The binder covers a mostly nonpolar surface on a DUF7793 domain-containing protein from a Flavobacteriales bacterium. Helices supply aliphatic and aromatic side chains to this patch, and the loops beside them add acidic groups and exposed backbone.

Target sequence: MSFTARTIDTRNATMALVAPGFIEQRFKPGVSLDRVGFEENRLVRHVLGGSGPYVMLSFFPEGIDFDLAVTSKDHFEPERGHSGLIALALIASDAMGVTIGKLYFSYFPPHFPARVFKEEASAREWLEQYRPS

Starting binder, a 78-residue minibinder: MKKKFFSKSNKEMLEILLELLDVEFPELFSKLITVYRLKKKGNVTSRERKRLRRLLKRLIRQFEEVIEAKREVEALMR

This is the structural model for those sequences.
Amino acid sequence: MSFTARTIDTRNATMALVAPGFIEQRFKPGVSLDRVGFEENRLVRHVLGGSGPYVMLSFFPEGIDFDLAVTSKDHFEPERGHSGLIALALIASDAMGVTIGKLYFSYFPPHFPARVFKEEASAREWLEQYRPS
Amino acid sequence: MKKKFFSKSNKEMLEILLELLDVEFPELFSKLITVYRLKKKGNVTSRERKRLRRLLKRLIRQFEEVIEAKREVEALMR
Repeated sequence: MSFTARTIDTRNATMALVAPGFIEQRFKPGVSLDRVGFEENRLVRHVLGGSGPYVMLSFFPEGIDFDLAVTSKDHFEPERGHSGLIALALIASDAMGVTIGKLYFSYFPPHFPARVFKEEASAREWLEQYRPS
Repeated sequence: MKKKFFSKSNKEMLEILLELLDVEFPELFSKLITVYRLKKKGNVTSRERKRLRRLLKRLIRQFEEVIEAKREVEALMR
């Protein structure tokens, strides 16, 4: 049985199941990241990855804008007990973006391994340790 | 509200503190993002960049204090 890649566009991202158990989330340039958009992306992750397990690689463009309501919530708390997401790597555009992301996850620790990277290769290598066999 | 605050159980007071921290956190996060974006603009002078760098360091330290405060409140609620 062969694997078929799937891609779904949301209002703020391109979401792709690029391999079994592997989702890529690429935020679109010029979007404002808000609560409704993150909720849409969460539902799309479920459509793409089902009950899991899957890992996710997320790309944040430079200069991305955040709605205040997005930063006031733990975006992964609703996924406790019902998410197939088992590891998350975020790619930030520079070292300060990495620091900001680390501060967010320090305040809202997710129930799964999550880590912020500057370089894609490092993020992919780190995620490989969590992929099923 | 001061008198009601002191008449509440310790757990209720700690929950109010968490709610207050959850208001402070997004404000600090927004300031951090704003200063970060300003520093990245190509039209800032060398002196302005240095001042923005100091402001970023100050905001990061404030952010770390809010994180630590949340951790302490959560430990007290256990």

The binder's first helix runs from the target's Tyr107, past Thr71 and Ile100, to the acidic Asp65 and Asp94. Its second helix lies along the target's Met96, Leu103, Ser106 and Tyr107. Each design below makes one mutation in the running best, initially the starting binder. All structures and effects described here are computed predictions, plausible but unverified by experiment.

## Design 1: F25W

The binder's Phe25, in the first helix, rests against the target's Thr71, Tyr104, Tyr107 and Phe108. With tryptophan in its place, the design scores below the starting binder and is set aside. No reliable binding arrangement emerges, so one can only infer that the larger ring is hard to accommodate in this version of the interface.

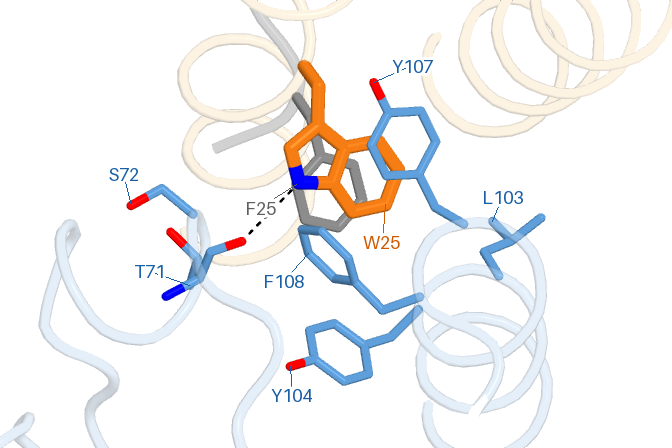
F25W near the target's Thr71, Tyr104, Tyr107 and Phe108, with the old side chain in gray, the new one in orange and target residues in blue. Each close-up shows one of several predicted models, with close polar atoms joined by dashes; the text follows the consensus of the predictions, so the two can differ.

## Design 2: I67E

Glutamate replaces the binder's Ile67, a second-helix residue touching the target's Leu103, Ser106 and Tyr107. The result is expected to be a much weaker binder. Its placement on the target is uncertain, but a carboxylate probably pays heavily for shedding water against this largely nonpolar surface.

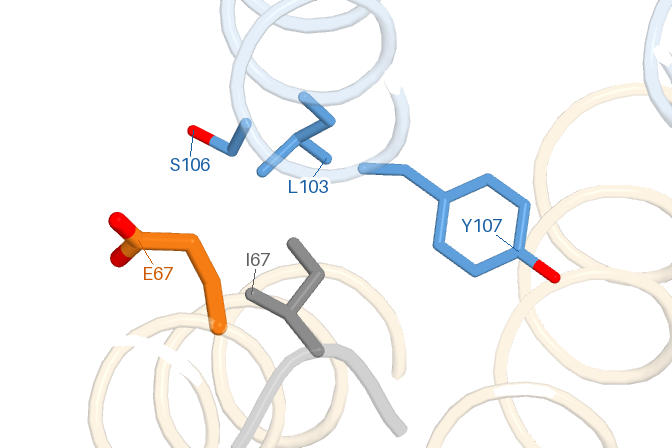
I67E beside the target's Leu103, Ser106 and Tyr107.

## Design 3: D22R

The binder's Asp22 hydrogen-bonds to the target's Tyr107 through both backbone and side chain. Changing it to arginine gives a design that scores below the running best. The complex cannot be modelled with confidence. A long, positive side chain presumably cannot stand in for a short hydrogen-bond acceptor.

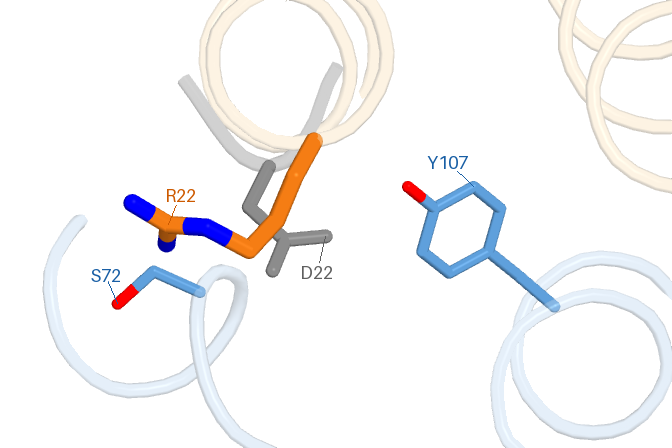
D22R with the target's Ser72 and Tyr107.

## Design 4: P26T

Pro26, within the binder's first helix, touches only the target's Ser72. The threonine version scores above the starting binder and becomes the running best. Thr26 keeps the Ser72 contact and also reaches the target's Leu68 and Thr71. The wider contact may explain the gain, as may the restored backbone NH, which proline lacks and a helix uses for hydrogen bonding.

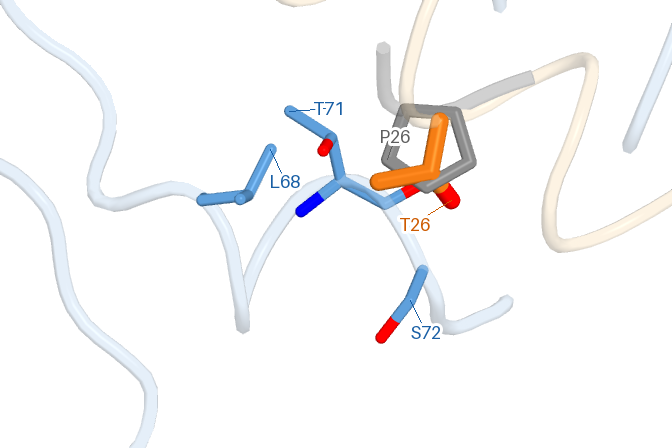
P26T next to the target's Leu68, Thr71 and Ser72.

## Design 5: F25L

With Thr26 in place, the binder's Phe25 lies against the target's Tyr104, Tyr107 and Phe108. Leucine at this position is expected to make a far weaker binder, and no dependable complex is predicted. Although nonpolar, leucine is smaller and lacks the flat face that probably suits this aromatic cluster.

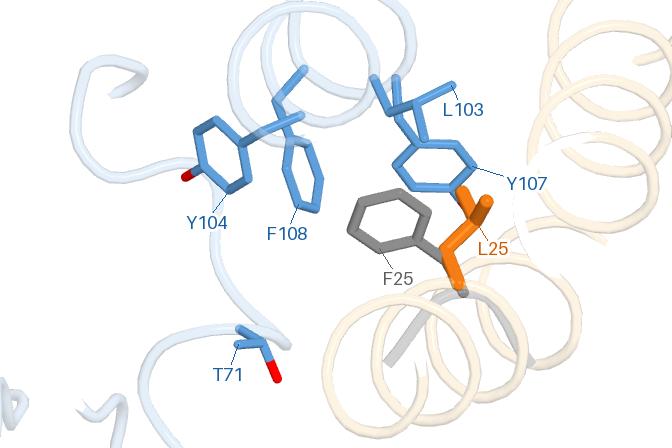
F25L, overlaid on the earlier design's pose, among the target's Thr71, Tyr104, Tyr107 and Phe108.

## Design 6: F63W

This mutation enlarges the binder's Phe63, which meets the target's Leu103 from the second helix. The design scores below the running best. Trp63 still touches only Leu103, while the binder's Ile33 loses a contact with the target's Phe66. The extra bulk finds no new partner and may shift the binder slightly.

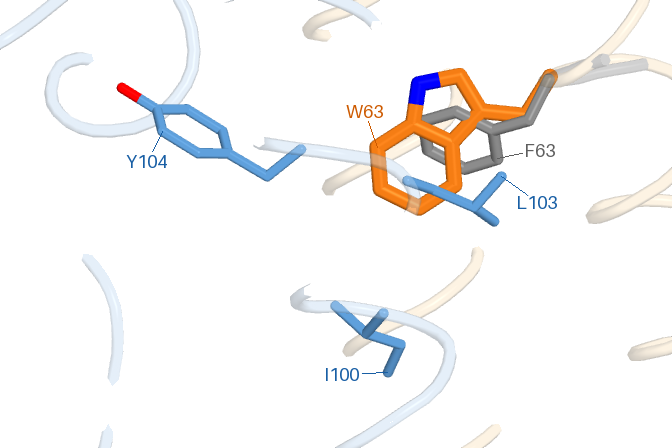
F63W near the target's Ile100, Leu103 and Tyr104.

## Design 7: F29M

The binder's Phe29 sits midway along the first helix's contact face, against the target's Thr71, Ile100 and Tyr104. Methionine here scores far above the running best and is carried forward with Thr26.

Met29 keeps Thr71 and Ile100 and trades Tyr104 for Leu68. The binder's Phe25 gains the target's Leu103, and its Tyr36 leaves Asp94 to touch Ala95 and hydrogen-bond to Thr99. The binder's Leu32 parts from Ile100. A slim, flexible chain may let the whole helix settle better than a rigid ring allows.

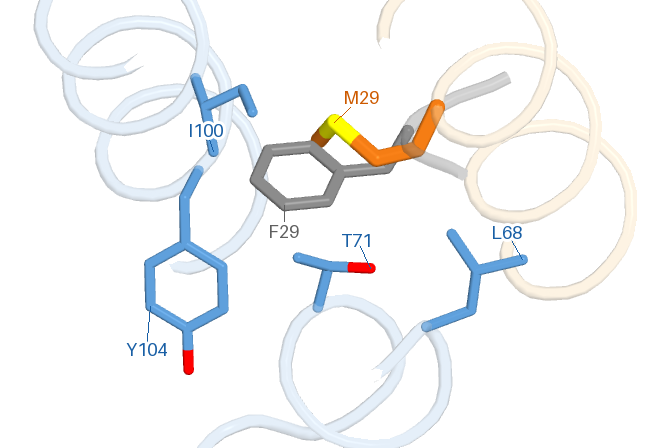
F29M among the target's Leu68, Thr71, Ile100 and Tyr104.

## Design 8: F25W

Tryptophan again replaces the binder's Phe25, which now contacts the target's Leu103, Tyr107 and Phe108. This time the design scores level with the running best, so phenylalanine stays. Trp25 retains those partners, adds Tyr104 and hydrogen-bonds to the backbone of Thr71, but the binder's Ile33 loses the target's Ile100. Gains and losses may cancel. The contrast with Design 1 suggests that room for the larger ring depends on the neighboring binder residues 26 and 29.

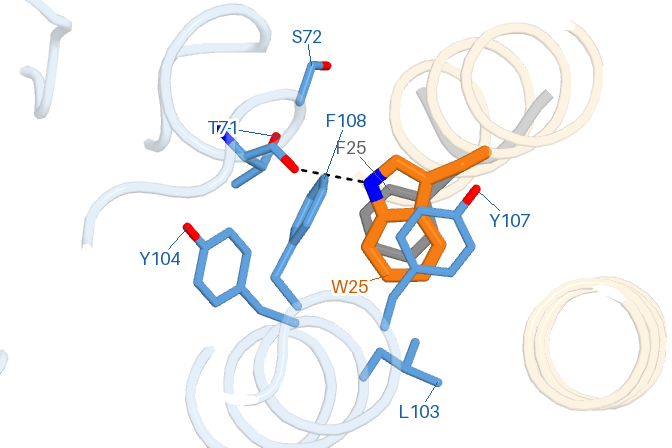
F25W with the target's Thr71, Leu103, Tyr104, Tyr107 and Phe108.

## Design 9: K70M

The binder's Lys70, in the second helix, lies along the target's Tyr107 and hydrogen-bonds to its backbone. A much weaker binder is expected when methionine takes its place. The prediction offers no trustworthy arrangement to inspect. Methionine resembles lysine's hydrocarbon stem but lacks its amino group, so the missing hydrogen bond is a likely cause.

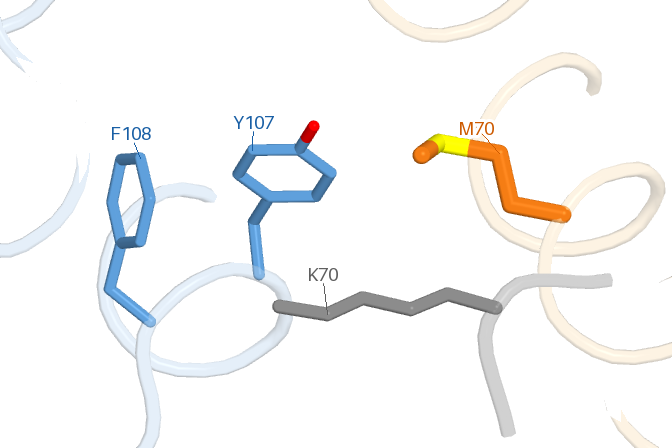
K70M beside the target's Tyr107 and Phe108.

## Design 10: K40R

At the loop-facing end of the first helix, the binder's Lys40 only grazes the target's Gly63. Arginine leaves the design scoring about the same, and lysine is retained. Arg40 forms a salt bridge with the target's Asp94. Such a pair at the edge of an interface may gain little, since water already solvates both charges well.

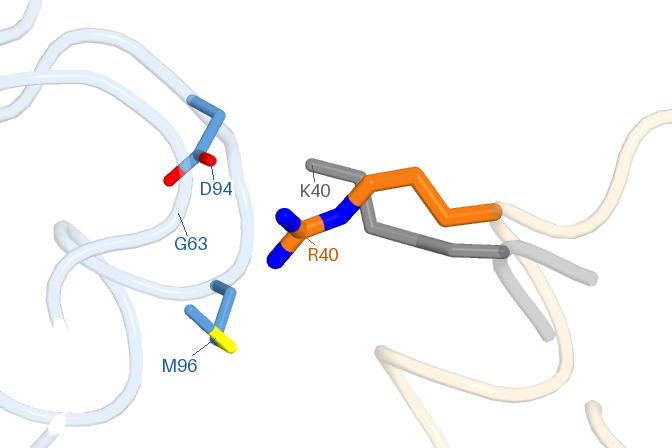
K40R near the target's Gly63, Asp94 and Met96.

## Design 11: F63W

The binder's Phe63, still against the target's Leu103, becomes tryptophan in the presence of Met29. The design falls far below the running best. Trp63 again reaches nothing beyond Leu103, and the binder's Tyr36 loses its packing on the target's Thr99. Crowding is a plausible cause, though these small contact changes do not account for so large a drop.

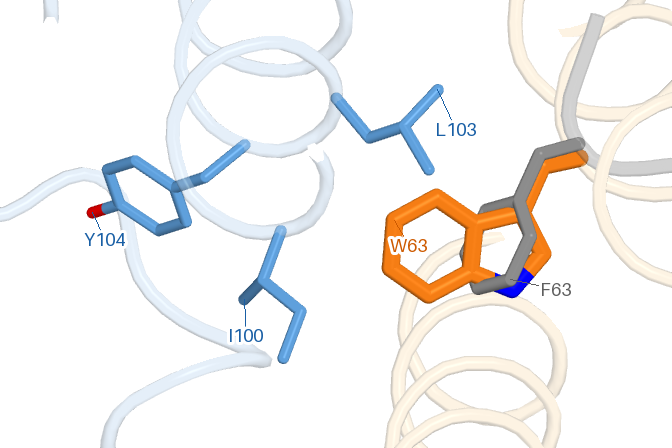
F63W alongside the target's Ile100, Leu103 and Tyr104.

## Design 12: K70F

Phenylalanine replaces the binder's Lys70, which both packs against the target's Tyr107 and bonds to its backbone. This design scores far below the running best, with no well-defined binding mode. A ring could in principle stack on tyrosine, but like methionine it cannot donate the hydrogen bond. Nonpolar contact alone seems insufficient here.

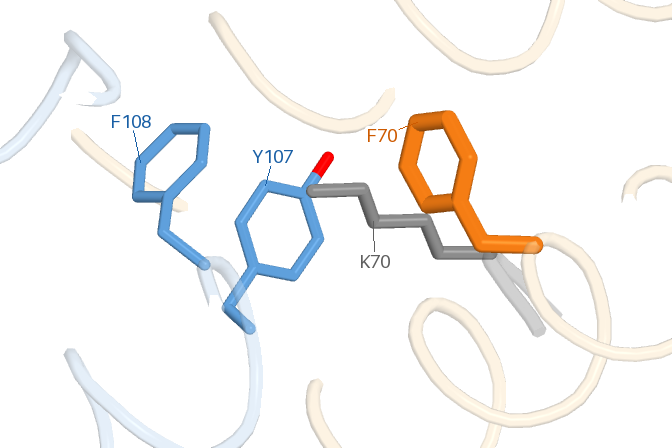
F108 and Tyr107 of the target with K70F, overlaid on the earlier design's pose.

## Design 13: F25R

Arginine takes the place of the binder's Phe25 against the target's Leu103, Tyr107 and Phe108. It is expected to give a weaker binder. Arg25 hydrogen-bonds to the target's Ser72 and the backbone of Thr71, but keeps only Tyr107 of the old partners.

The binder's Ile60 and Phe63 gain contacts with Thr99 and Tyr107, respectively. However, its Leu21 and Asp22 lose their backbone hydrogen bonds to Tyr107, and its Val66 loses touch with that residue. The new bonds apparently cannot repay the lost ring and the loosened hold on Tyr107.

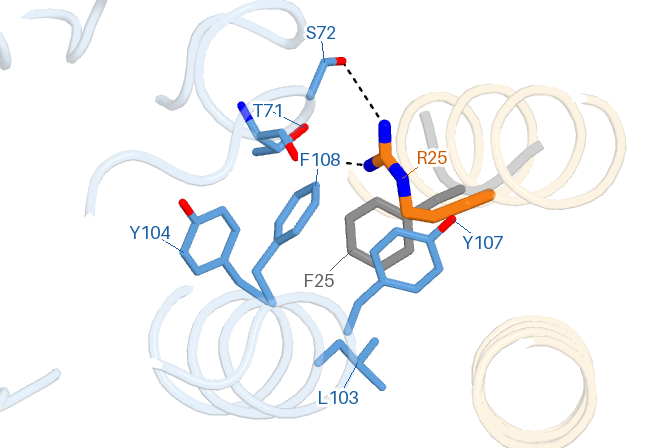
F25R among the target's Thr71, Ser72, Leu103, Tyr107 and Phe108.

## Design 14: F63L

Here the binder's Phe63, whose sole partner is the target's Leu103, shrinks to leucine. The design scores on a par with the running best, which is kept. Leu63 preserves the contact. The binder's Asp22 and Arg37 gain packing on the target's Tyr107 and Asp65, its Tyr36 returns from Ala95 and Thr99 to Asp94, and its Ile33 leaves Ile100. A medium-sized nonpolar group seems enough at position 63, aromatic or not.

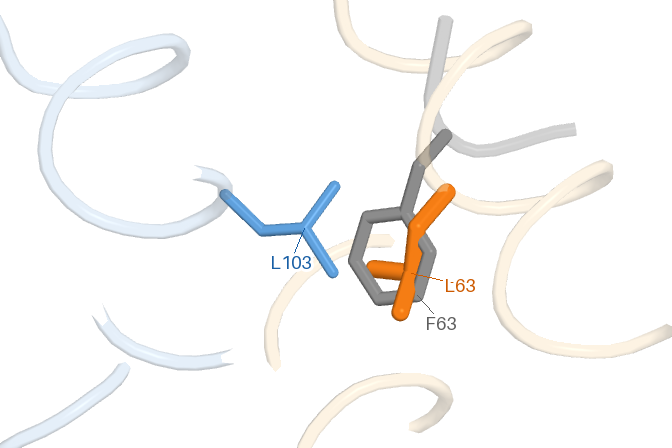
F63L against the target's Leu103.

## Design 15: I67Q

The binder's Ile67, now touching the target's Ser106 and Tyr107, becomes glutamine. A far weaker binder is expected. Gln67 stays against Ser106 and hydrogen-bonds to it, but no longer touches Tyr107. Since neutral glutamine and charged glutamate both fare badly, the main cost is probably the loss of nonpolar packing rather than charge alone.

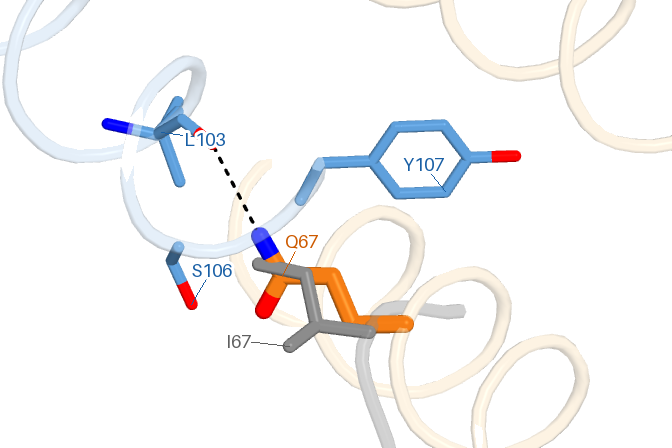
I67Q with the target's Leu103, Ser106 and Tyr107.

## Design 16: I33L

The binder's Ile33, in the first helix, contacts the target's Ile100. Its isomer leucine scores above the running best and is adopted. Leu33 lies instead against the target's loop residue Phe66 and nearby Leu68.

The binder's Leu32 picks up Met96 and Ile100, and its Tyr36 trades Ala95 for Phe66, while its Phe25 and Met29 give up Leu103 and Ile100, respectively. Leucine branches farther from the backbone, which may help it reach the loop, and it also favors helices more than isoleucine does.

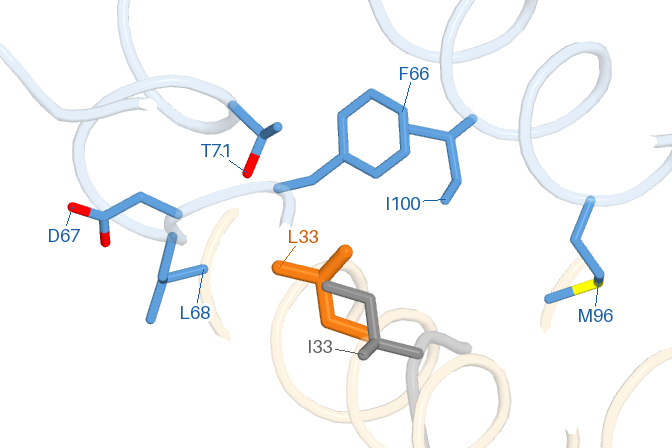
I33L near the target's Phe66, Leu68, Met96 and Ile100.

## Design 17: V66P

Proline replaces the binder's Val66, which touches the target's Tyr107 from the second helix. The design scores far below the running best, and its position on the target is unresolved. Proline probably distorts the helix just where the binder's Ile67 and Lys70 must also meet Tyr107.

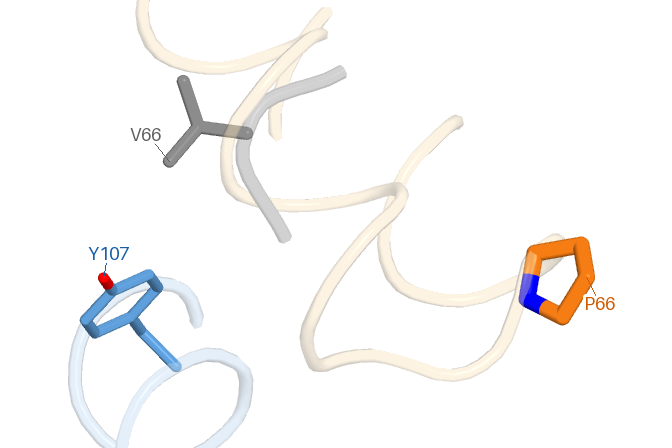
V66P, overlaid on the earlier design's pose, beside the target's Tyr107.

## What the predictions favor

The best design overall is Design 16, which combines P26T, F29M and I33L. It scores far above the starting binder, and its interface is predicted with confidence.

Final binder: MKKKFFSKSNKEMLEILLELLDVEFTELMSKLLTVYRLKKKGNVTSRERKRLRRLLKRLIRQFEEVIEAKREVEALMR

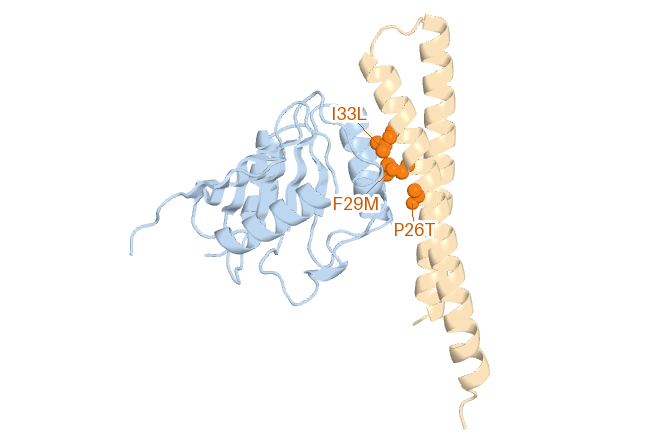
The final complex, with the target in pale blue, the binder in pale orange and side chains that differ from the start as orange spheres.

The predictions favor a binder that surrounds the target's Tyr107. The binder's Leu21 and Asp22 hydrogen-bond to it, while Phe25, Val66, Ile67 and Lys70 pack around it. Position 25 prefers an aromatic ring, with phenylalanine the most dependable. Position 67 prefers a nonpolar side chain, position 22 aspartate over arginine, and position 70 a hydrogen-bond donor such as lysine.

Along the first helix, modest side chains are favored: threonine at 26, flexible methionine at 29 and leucine at 33, all reaching the target's Leu68. The binder's Leu32 and Tyr36 cover the target's Met96 and Ile100, and its Arg37 pairs with Asp65, although these positions are not varied. Phenylalanine or leucine serves at binder position 63, and lysine or arginine at 40.

The changes to avoid in the binder are tryptophan at 63, leucine or arginine at 25, polar groups at 67, purely nonpolar ones at 70, and proline at helical positions 26 and 66. On this surface, an added hydrogen bond is not predicted to make up for lost nonpolar packing.